The starting design is a 118-residue nanobody that sits against a mostly helical patch of its target, an MmcQ/YjbR family DNA-binding protein from Pseudomonadota. All structures and binding effects described here are computed, and none has been measured.

Target sequence: MTFDDVRKLTLAWPEVEDGTSYGTSALKVRKKMLARLKEDGDSLVMPGIPADERDMLVASQPKVFYFTDHYKDYPMVLIRLSKTKRATVEPLLRRQWRALASKAAVRAFDHSQKS

Starting design: ELQLVESGGGLVQAGGSLTVSCAASGFTSSNYSNHWSRQAPGKERELVATIISSGKIHYADTVKGRFTISRDNAKNTLYLQMNSLKPEDTAMYYCARLDFDRGLEIYWGQGTQVTVSG

Backbone model:
Amino acid sequence: MTFDDVRKLTLAWPEVEDGTSYGTSALKVRKKMLARLKEDGDSLVMPGIPADERDMLVASQPKVFYFTDHYKDYPMVLIRLSKTKRATVEPLLRRQWRALASKAAVRAFDHSQKS
Amino acid sequence: ELQLVESGGGLVQAGGSLTVSCAASGFTSSNYSNHWSRQAPGKERELVATIISSGKIHYADTVKGRFTISRDNAKNTLYLQMNSLKPEDTAMYYCARLDFDRGLEIYWGQGTQVTVSG
């Protein structure tokens, strides 16, 4: 998948806005980062992932998930979008969105999904 | 009910060995990975070892060469053999399962305490 696929997916969710961060495209919820495109044009920077969970993702699918020494102490993971698909990325994005969005927005979204 | 139950923790002298086990029940997914994590007092929980459904294995650098992860698929049981134990291995050891078929849900056990003296 591409970052444009991530944009299409997440901009359909309440309170998601398109923007920039660190000179690249970013998606934000209430001014906080949901995700951003890394300078390589392919990697998604995904905050809100505890270090041990990140390590589990990397150990389980190292072609898809990784981190660099610069991000070692931050609660985040890098995702190679070209090596993965929506089914892998969407749950992580939705979890972060649920954490950042207003309760009203989450409630409205859940009602519209009816599941 | 989906459950992970650890057992086999205890007190062991430095240089000794111990095996901890994790019994899994209720899981039906075929696309998953199994993990051992640990948390020492005052520290963040850290990944110790991973075995994925294909049998591929990863270890943290701090335990590599001393610890062995394995599983018995017939018994739905995950093992961690710990050799050459050090006082810094003292922690609560948690079994975890990452389910790639259920939206990357992580299931955790309650933990088993390993204490290394000396």

Residues are numbered sequentially along each chain, not by an antibody scheme. Binder H35, L47, L98, I106 and W108 gather around target M56. On one side, framework R45 forms a salt bridge with target D52. On the other, S33 of CDR1 hydrogen-bonds to target S60, and F100 of CDR3 lies against target S60 and Q61.

## Trial 1: position 50

The substitution is T to I at position 50 in CDR2, where threonine touches target A59. The variant ranks far lower, and the start remains the working design. No reliable pose emerges, so contacts cannot explain the drop.

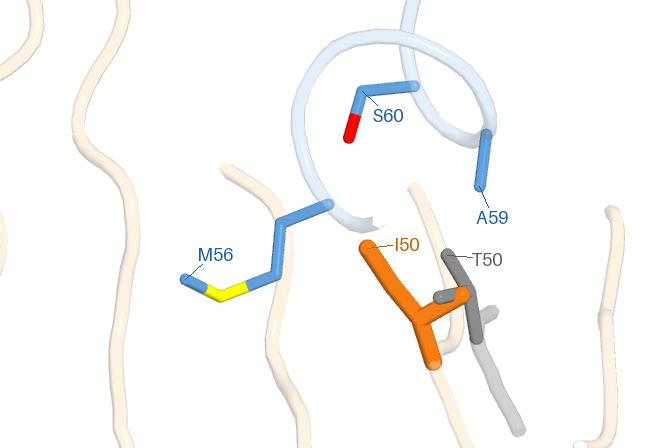
T to I at position 50, with the old side chain gray, the new one orange, and target M56, A59 and S60 blue. These views use one predicted model apiece and draw its polar contacts as dashes; the discussion ignores those that don't recur across predictions.

## Trial 2: position 54

S to D at position 54 replaces a CDR2 serine that has no lasting target contact. The rank is essentially unchanged, and serine stays. Aspartate also finds no partner, so its charge probably faces solvent.

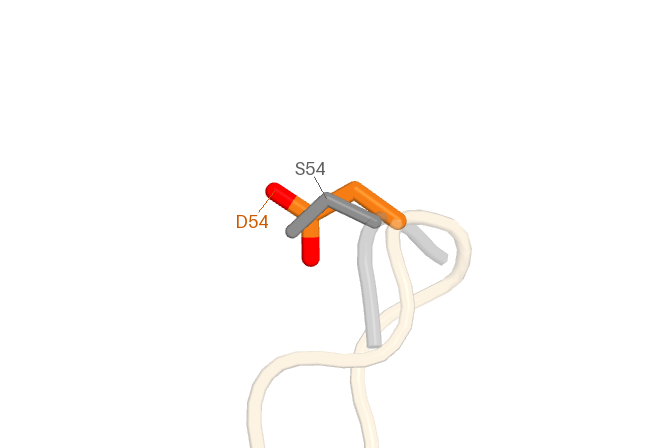
S to D at position 54, with no target residue near enough to draw.

## Trial 3: positions 98 and 104

CDR3 takes L to F at position 98, against target M56 and L57, and L to S at position 104, against target L92. The pair ranks about level and is not kept. F98 retains the same partners, while S104 hydrogen-bonds to the backbone of target T88. New polar contacts may offset the lost leucine packing.

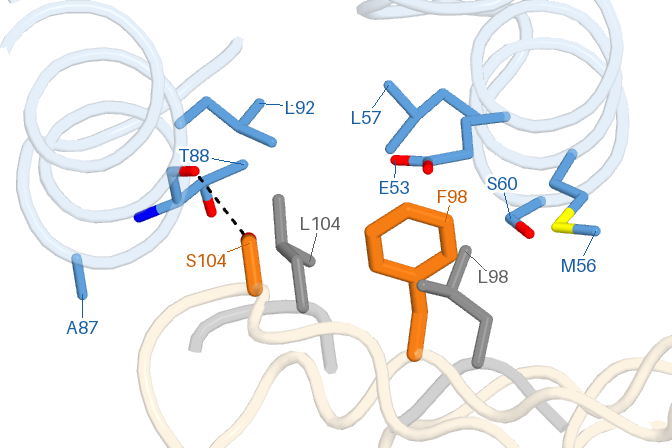
L to F at position 98 and L to S at position 104, near target M56, L57, T88 and L92.

## Trial 4: position 35

H to L at position 35 alters a CDR1 residue resting on target M56. The variant ranks higher and becomes the working design. Leucine touches target D52 as well as M56, and the pose shifts: binder S37 gains a hydrogen bond to target D52, while binder T50 and H58 leave target A59. The benefit may come from this reseating as much as from leucine's hydrophobicity.

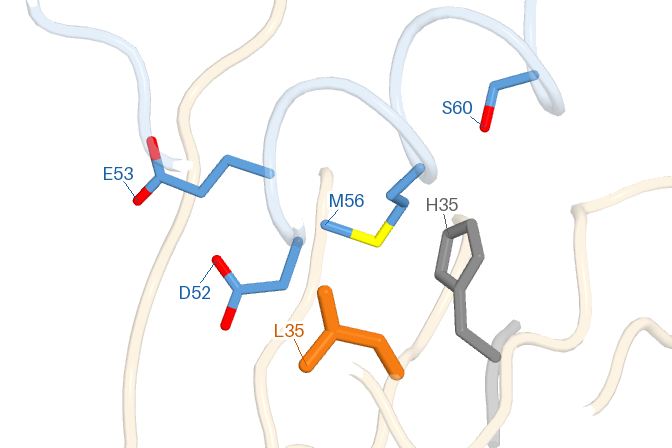
H to L at position 35, beside target D52, E53, M56 and S60.

## Trial 5: positions 105 and 106

This CDR3 trial combines E to D at position 105, which touches target P91, with I to H at position 106, which touches target E53 and L57. It ranks much lower and is dropped. The binder cannot be placed with confidence. A polar ring may suit target L57 poorly, but neither substitution is isolated.

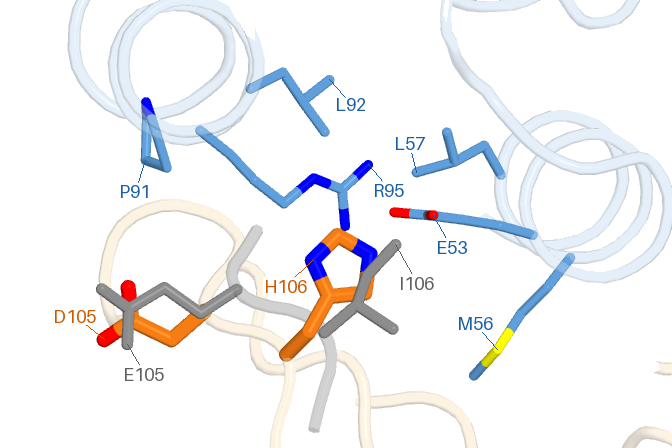
E to D at position 105 and I to H at position 106, near target E53, L57 and P91.

## Trial 6: positions 52 and 106

I to Y at position 52 changes a CDR2 contact with target A59 and S60, and I to L at position 106 changes one with target E53 and L57. Ranking far lower, the pair is discarded. There is no dependable pose to inspect; crowding by the bulkier tyrosine is only one possibility.

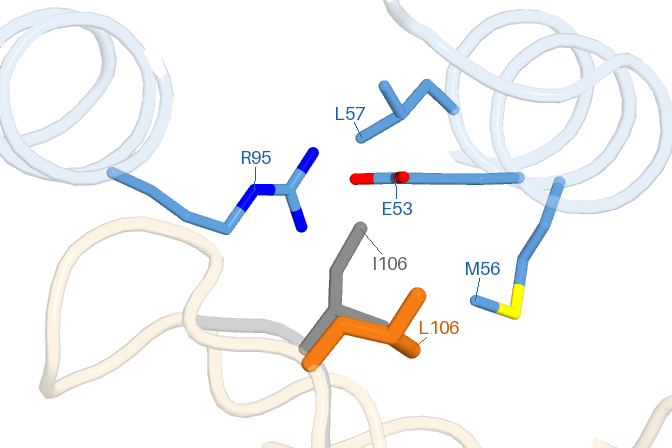
I to L at position 106, beside target E53, M56, L57 and R95.

## Trial 7: positions 53 and 105

S to G at position 53, a CDR2 site with no stable contact, accompanies E to V at position 105, next to target P91. This variant ranks higher, and both substitutions enter the working design. G53 makes no lasting contact, and V105 still meets target P91. Binder L104 now reaches target L57, and binder I106 reaches target M56. CDR3 may pack more closely, though neither substitution can be credited alone.

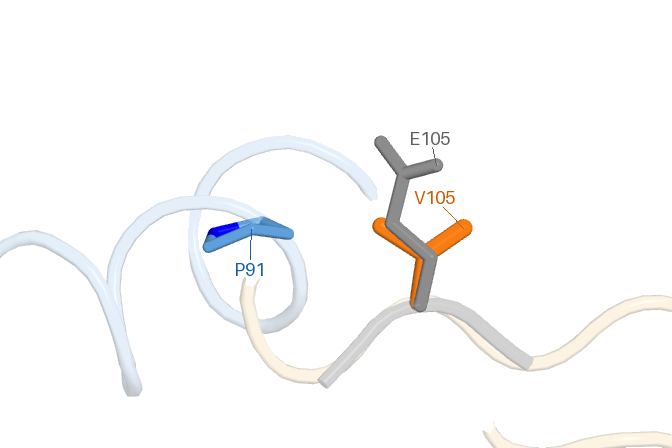
E to V at position 105, beside target P91.

## Trial 8: positions 35, 58 and 105

L to H at position 35 restores histidine where leucine touches target D52 and M56. With it come H to E at position 58, a CDR2 site now without a steady partner, and V to R at position 105, against target P91. The combination ranks higher and takes over as the working design.

H35 rests on target M56, joined by binder L47 and A96. E58 only grazes target A59, and R105 has no persistent contact. Fuller enclosure of the methionine may explain the gain, but the trial does not show that histidine itself beats leucine.

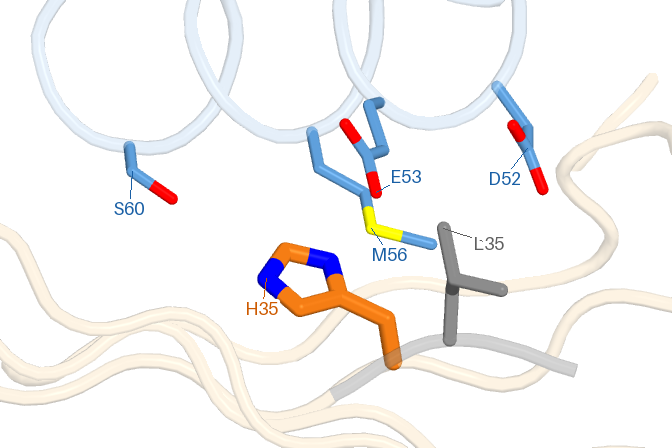
L to H at position 35, beside target D52, E53, M56 and S60.

## Trial 9: positions 98 and 103

L to I at position 98, on target M56 and L57, is paired with G to M at position 103, which skims target A87 and T88. The rank holds about steady, and neither is adopted. I98 keeps leucine's partners, and M103 lies against target A87, E90 and P91. Binder L104 loses target L57, which may cancel any benefit.

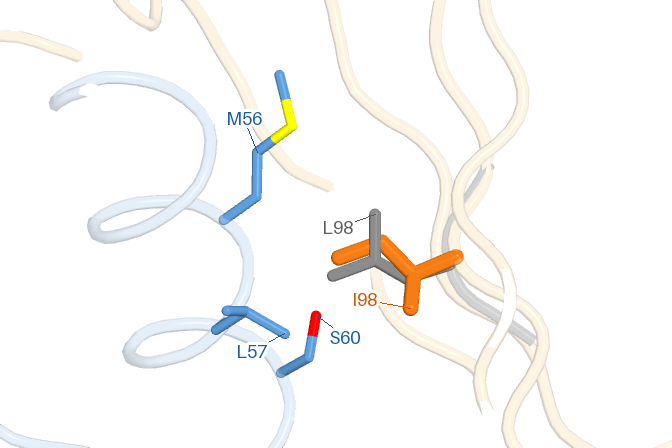
L to I at position 98, beside target M56, L57 and S60.

## Trial 10: position 58

E to K at position 58 reverses a charge in marginal contact with target A59. The variant ranks about the same, so glutamate stays. Lysine is equally peripheral, suggesting that charge matters little here.

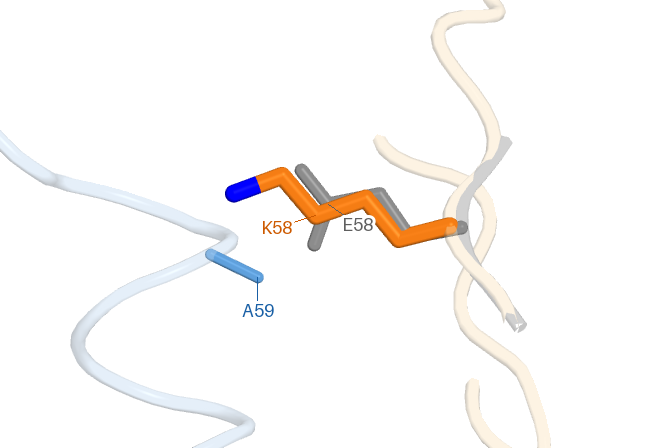
E to K at position 58, beside target A59.

## Trial 11: positions 96 and 100

Both substitutions enlarge CDR3 side chains: A to L at position 96, on target M56, and F to Y at position 100, on target S60 and Q61. The result ranks lower and is set aside. Y100 hydrogen-bonds to target S60 and L96 touches target M56, but binder W108 loses that methionine and binder I106 loses target E53. Leucine may crowd its neighbours, although the tyrosine could also contribute.

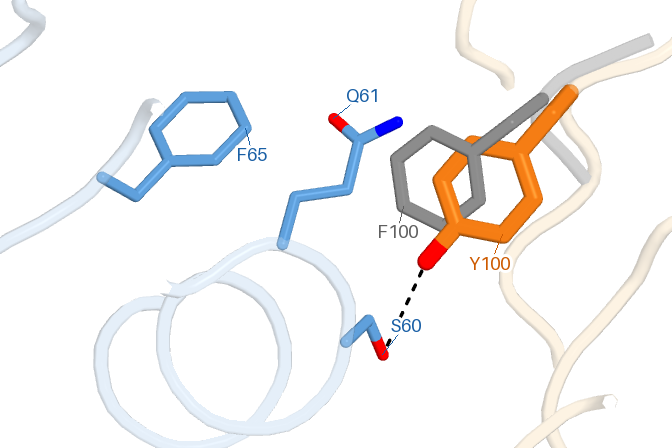
F to Y at position 100, beside target S60, Q61 and F65.

## Trial 12: position 106

I to L at position 106, where isoleucine contacts target E53, now comes alone. No clear change in rank follows, and isoleucine is retained. Leucine holds the same contact, while binder W108 loses its packing with target D52 and its hydrogen bond to target E53. This tolerance points toward Y52 as the problem in trial 6, though the background differs.

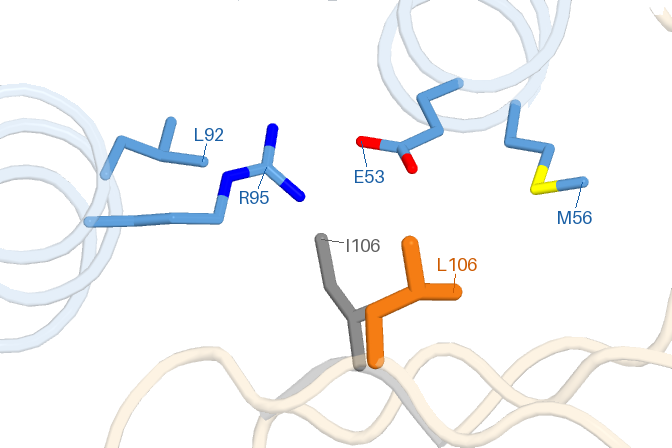
I to L at position 106, beside target E53, M56, L92 and R95.

## Trial 13: position 100

F to P at position 100 removes the aromatic ring lying on target S60 and Q61. The design ranks far lower, so phenylalanine remains. Proline only brushes target Q61, and binder L104 loses both target L92 and its backbone hydrogen bond with target A87. Proline probably costs surface coverage and also distorts CDR3.

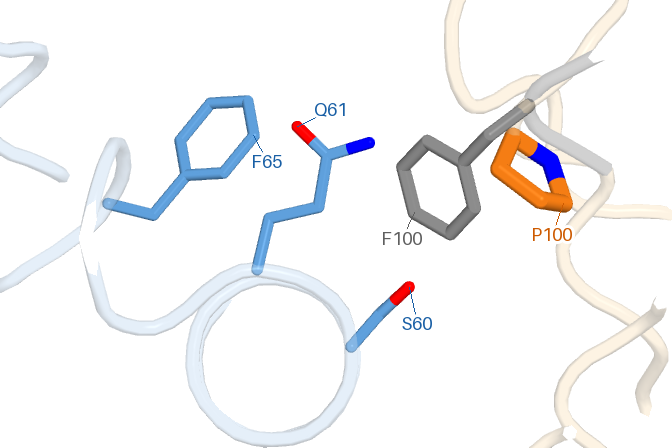
F to P at position 100, beside target S60, Q61 and F65.

## Trial 14: positions 35, 98 and 100

The substitutions are H to W at position 35, on target M56; L to H at position 98, on target M56 and L57; and F to H at position 100, on target S60 and Q61. Together they rank much lower and are rejected. W35 still meets target M56, but both new histidines make only glancing contact, and binder S33 loses its hydrogen bond to target S60. Weaker hydrophobic packing, tryptophan's bulk or both may be responsible.

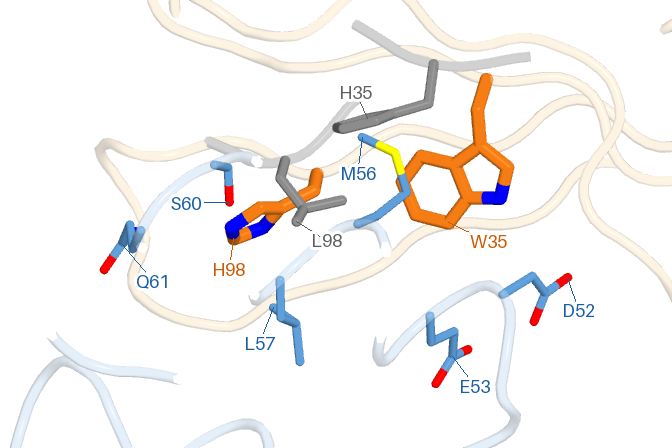
H to W at position 35 and L to H at position 98, near target M56, L57, S60 and Q61.

## Trial 15: position 104

L to H at position 104 replaces a leucine that touches target L57, T88 and L92 and shares a backbone hydrogen bond with target A87. The variant ranks roughly level and is not carried forward. Histidine contacts target L57, Q61, F65 and T88, hydrogen-bonding to Q61 and, through its backbone, to target R95. These interactions appear to compensate for those lost.

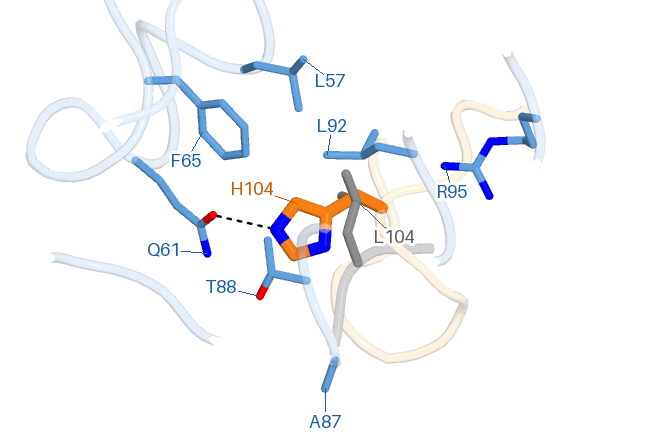
L to H at position 104, among target L57, Q61, F65, T88, L92 and R95.

## Trial 16: position 52

I to T at position 52 shrinks a side chain that now scarcely reaches target A59 and S60. The rank hardly moves, and the working design stands. Threonine sits just as loosely, so there is probably little packing to lose.

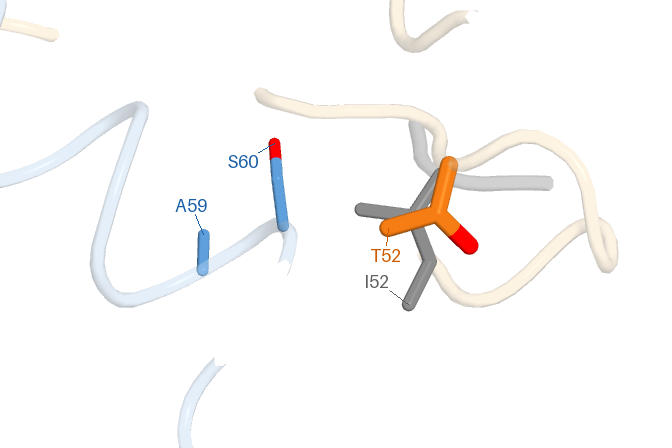
I to T at position 52, beside target A59 and S60.

## Trial 17: position 58

E to Y at position 58 puts a ring where glutamate grazes target A59. It ranks on a par with the working design and is not adopted. Tyrosine forms no stable contact, consistent with a site at the interface rim.

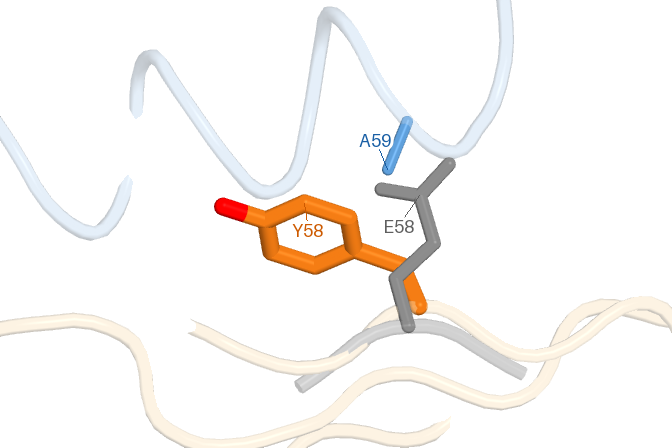
E to Y at position 58, beside target A59.

## Trial 18: positions 58, 105 and 106

This trial joins E to H at position 58, in slight contact with target A59; R to Q at position 105, with no steady partner; and I to L at position 106, on target E53. The variant ranks far lower and is discarded.

H58 settles against target A59, Q105 remains unengaged, and L106 keeps target E53. Binder W108 loses the same contacts as in trial 12, where the rank held, so the contacts do not explain the fall. Either Q105 or the combination may be responsible.

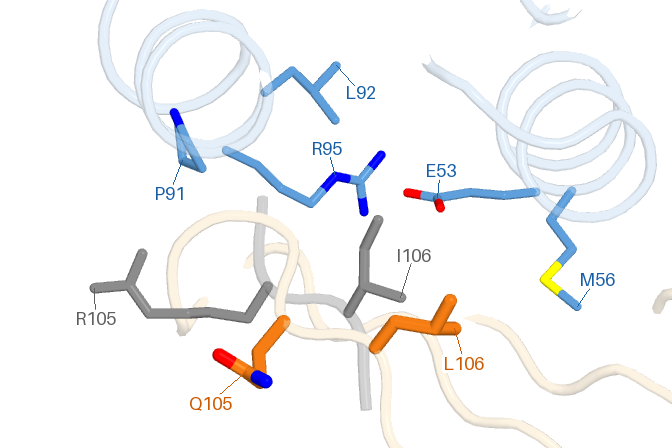
R to Q at position 105 and I to L at position 106, near target E53, M56, P91 and R95.

## The final design and what the target favors

The best design overall comes from trial 8. It ranks far higher than the start and has a confidently predicted interface. Its net substitutions are S to G at position 53, H to E at position 58 and E to R at position 105. None makes firm target contact, so their predicted benefit may be indirect.

Final design: ELQLVESGGGLVQAGGSLTVSCAASGFTSSNYSNHWSRQAPGKERELVATIIGSGKIEYADTVKGRFTISRDNAKNTLYLQMNSLKPEDTAMYYCARLDFDRGLRIYWGQGTQVTVSG

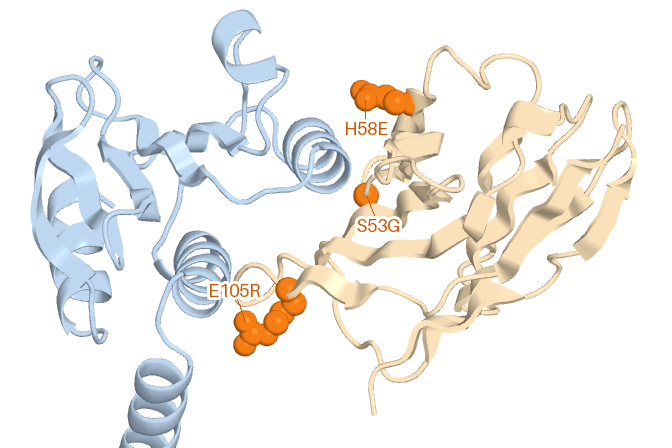
The final complex, with the target pale blue, the binder pale orange and side chains that differ from the start as orange spheres.

The predictions favor a largely hydrophobic enclosure for target M56, built from binder L47, A96, L98 and W108, with histidine or leucine at position 35 depending on context. Position 98 appears to accept other hydrophobic side chains. Around this core, the favored design has binder S37 and positively charged R45 engaging target D52, binder S33 hydrogen-bonding to target S60, an aliphatic residue at position 106 against target E53, and phenylalanine at position 100 over target S60 and Q61.

Binder position 104 accepts leucine or histidine, and peripheral positions 54 and 58 tolerate the single substitutions tried. The predictions disfavor isoleucine at position 50 and proline at position 100. Less certainly, because the evidence comes from combined substitutions, they disfavor added bulk at positions 35, 52 and 96, histidine at positions 98, 100 and 106, and glutamine at position 105.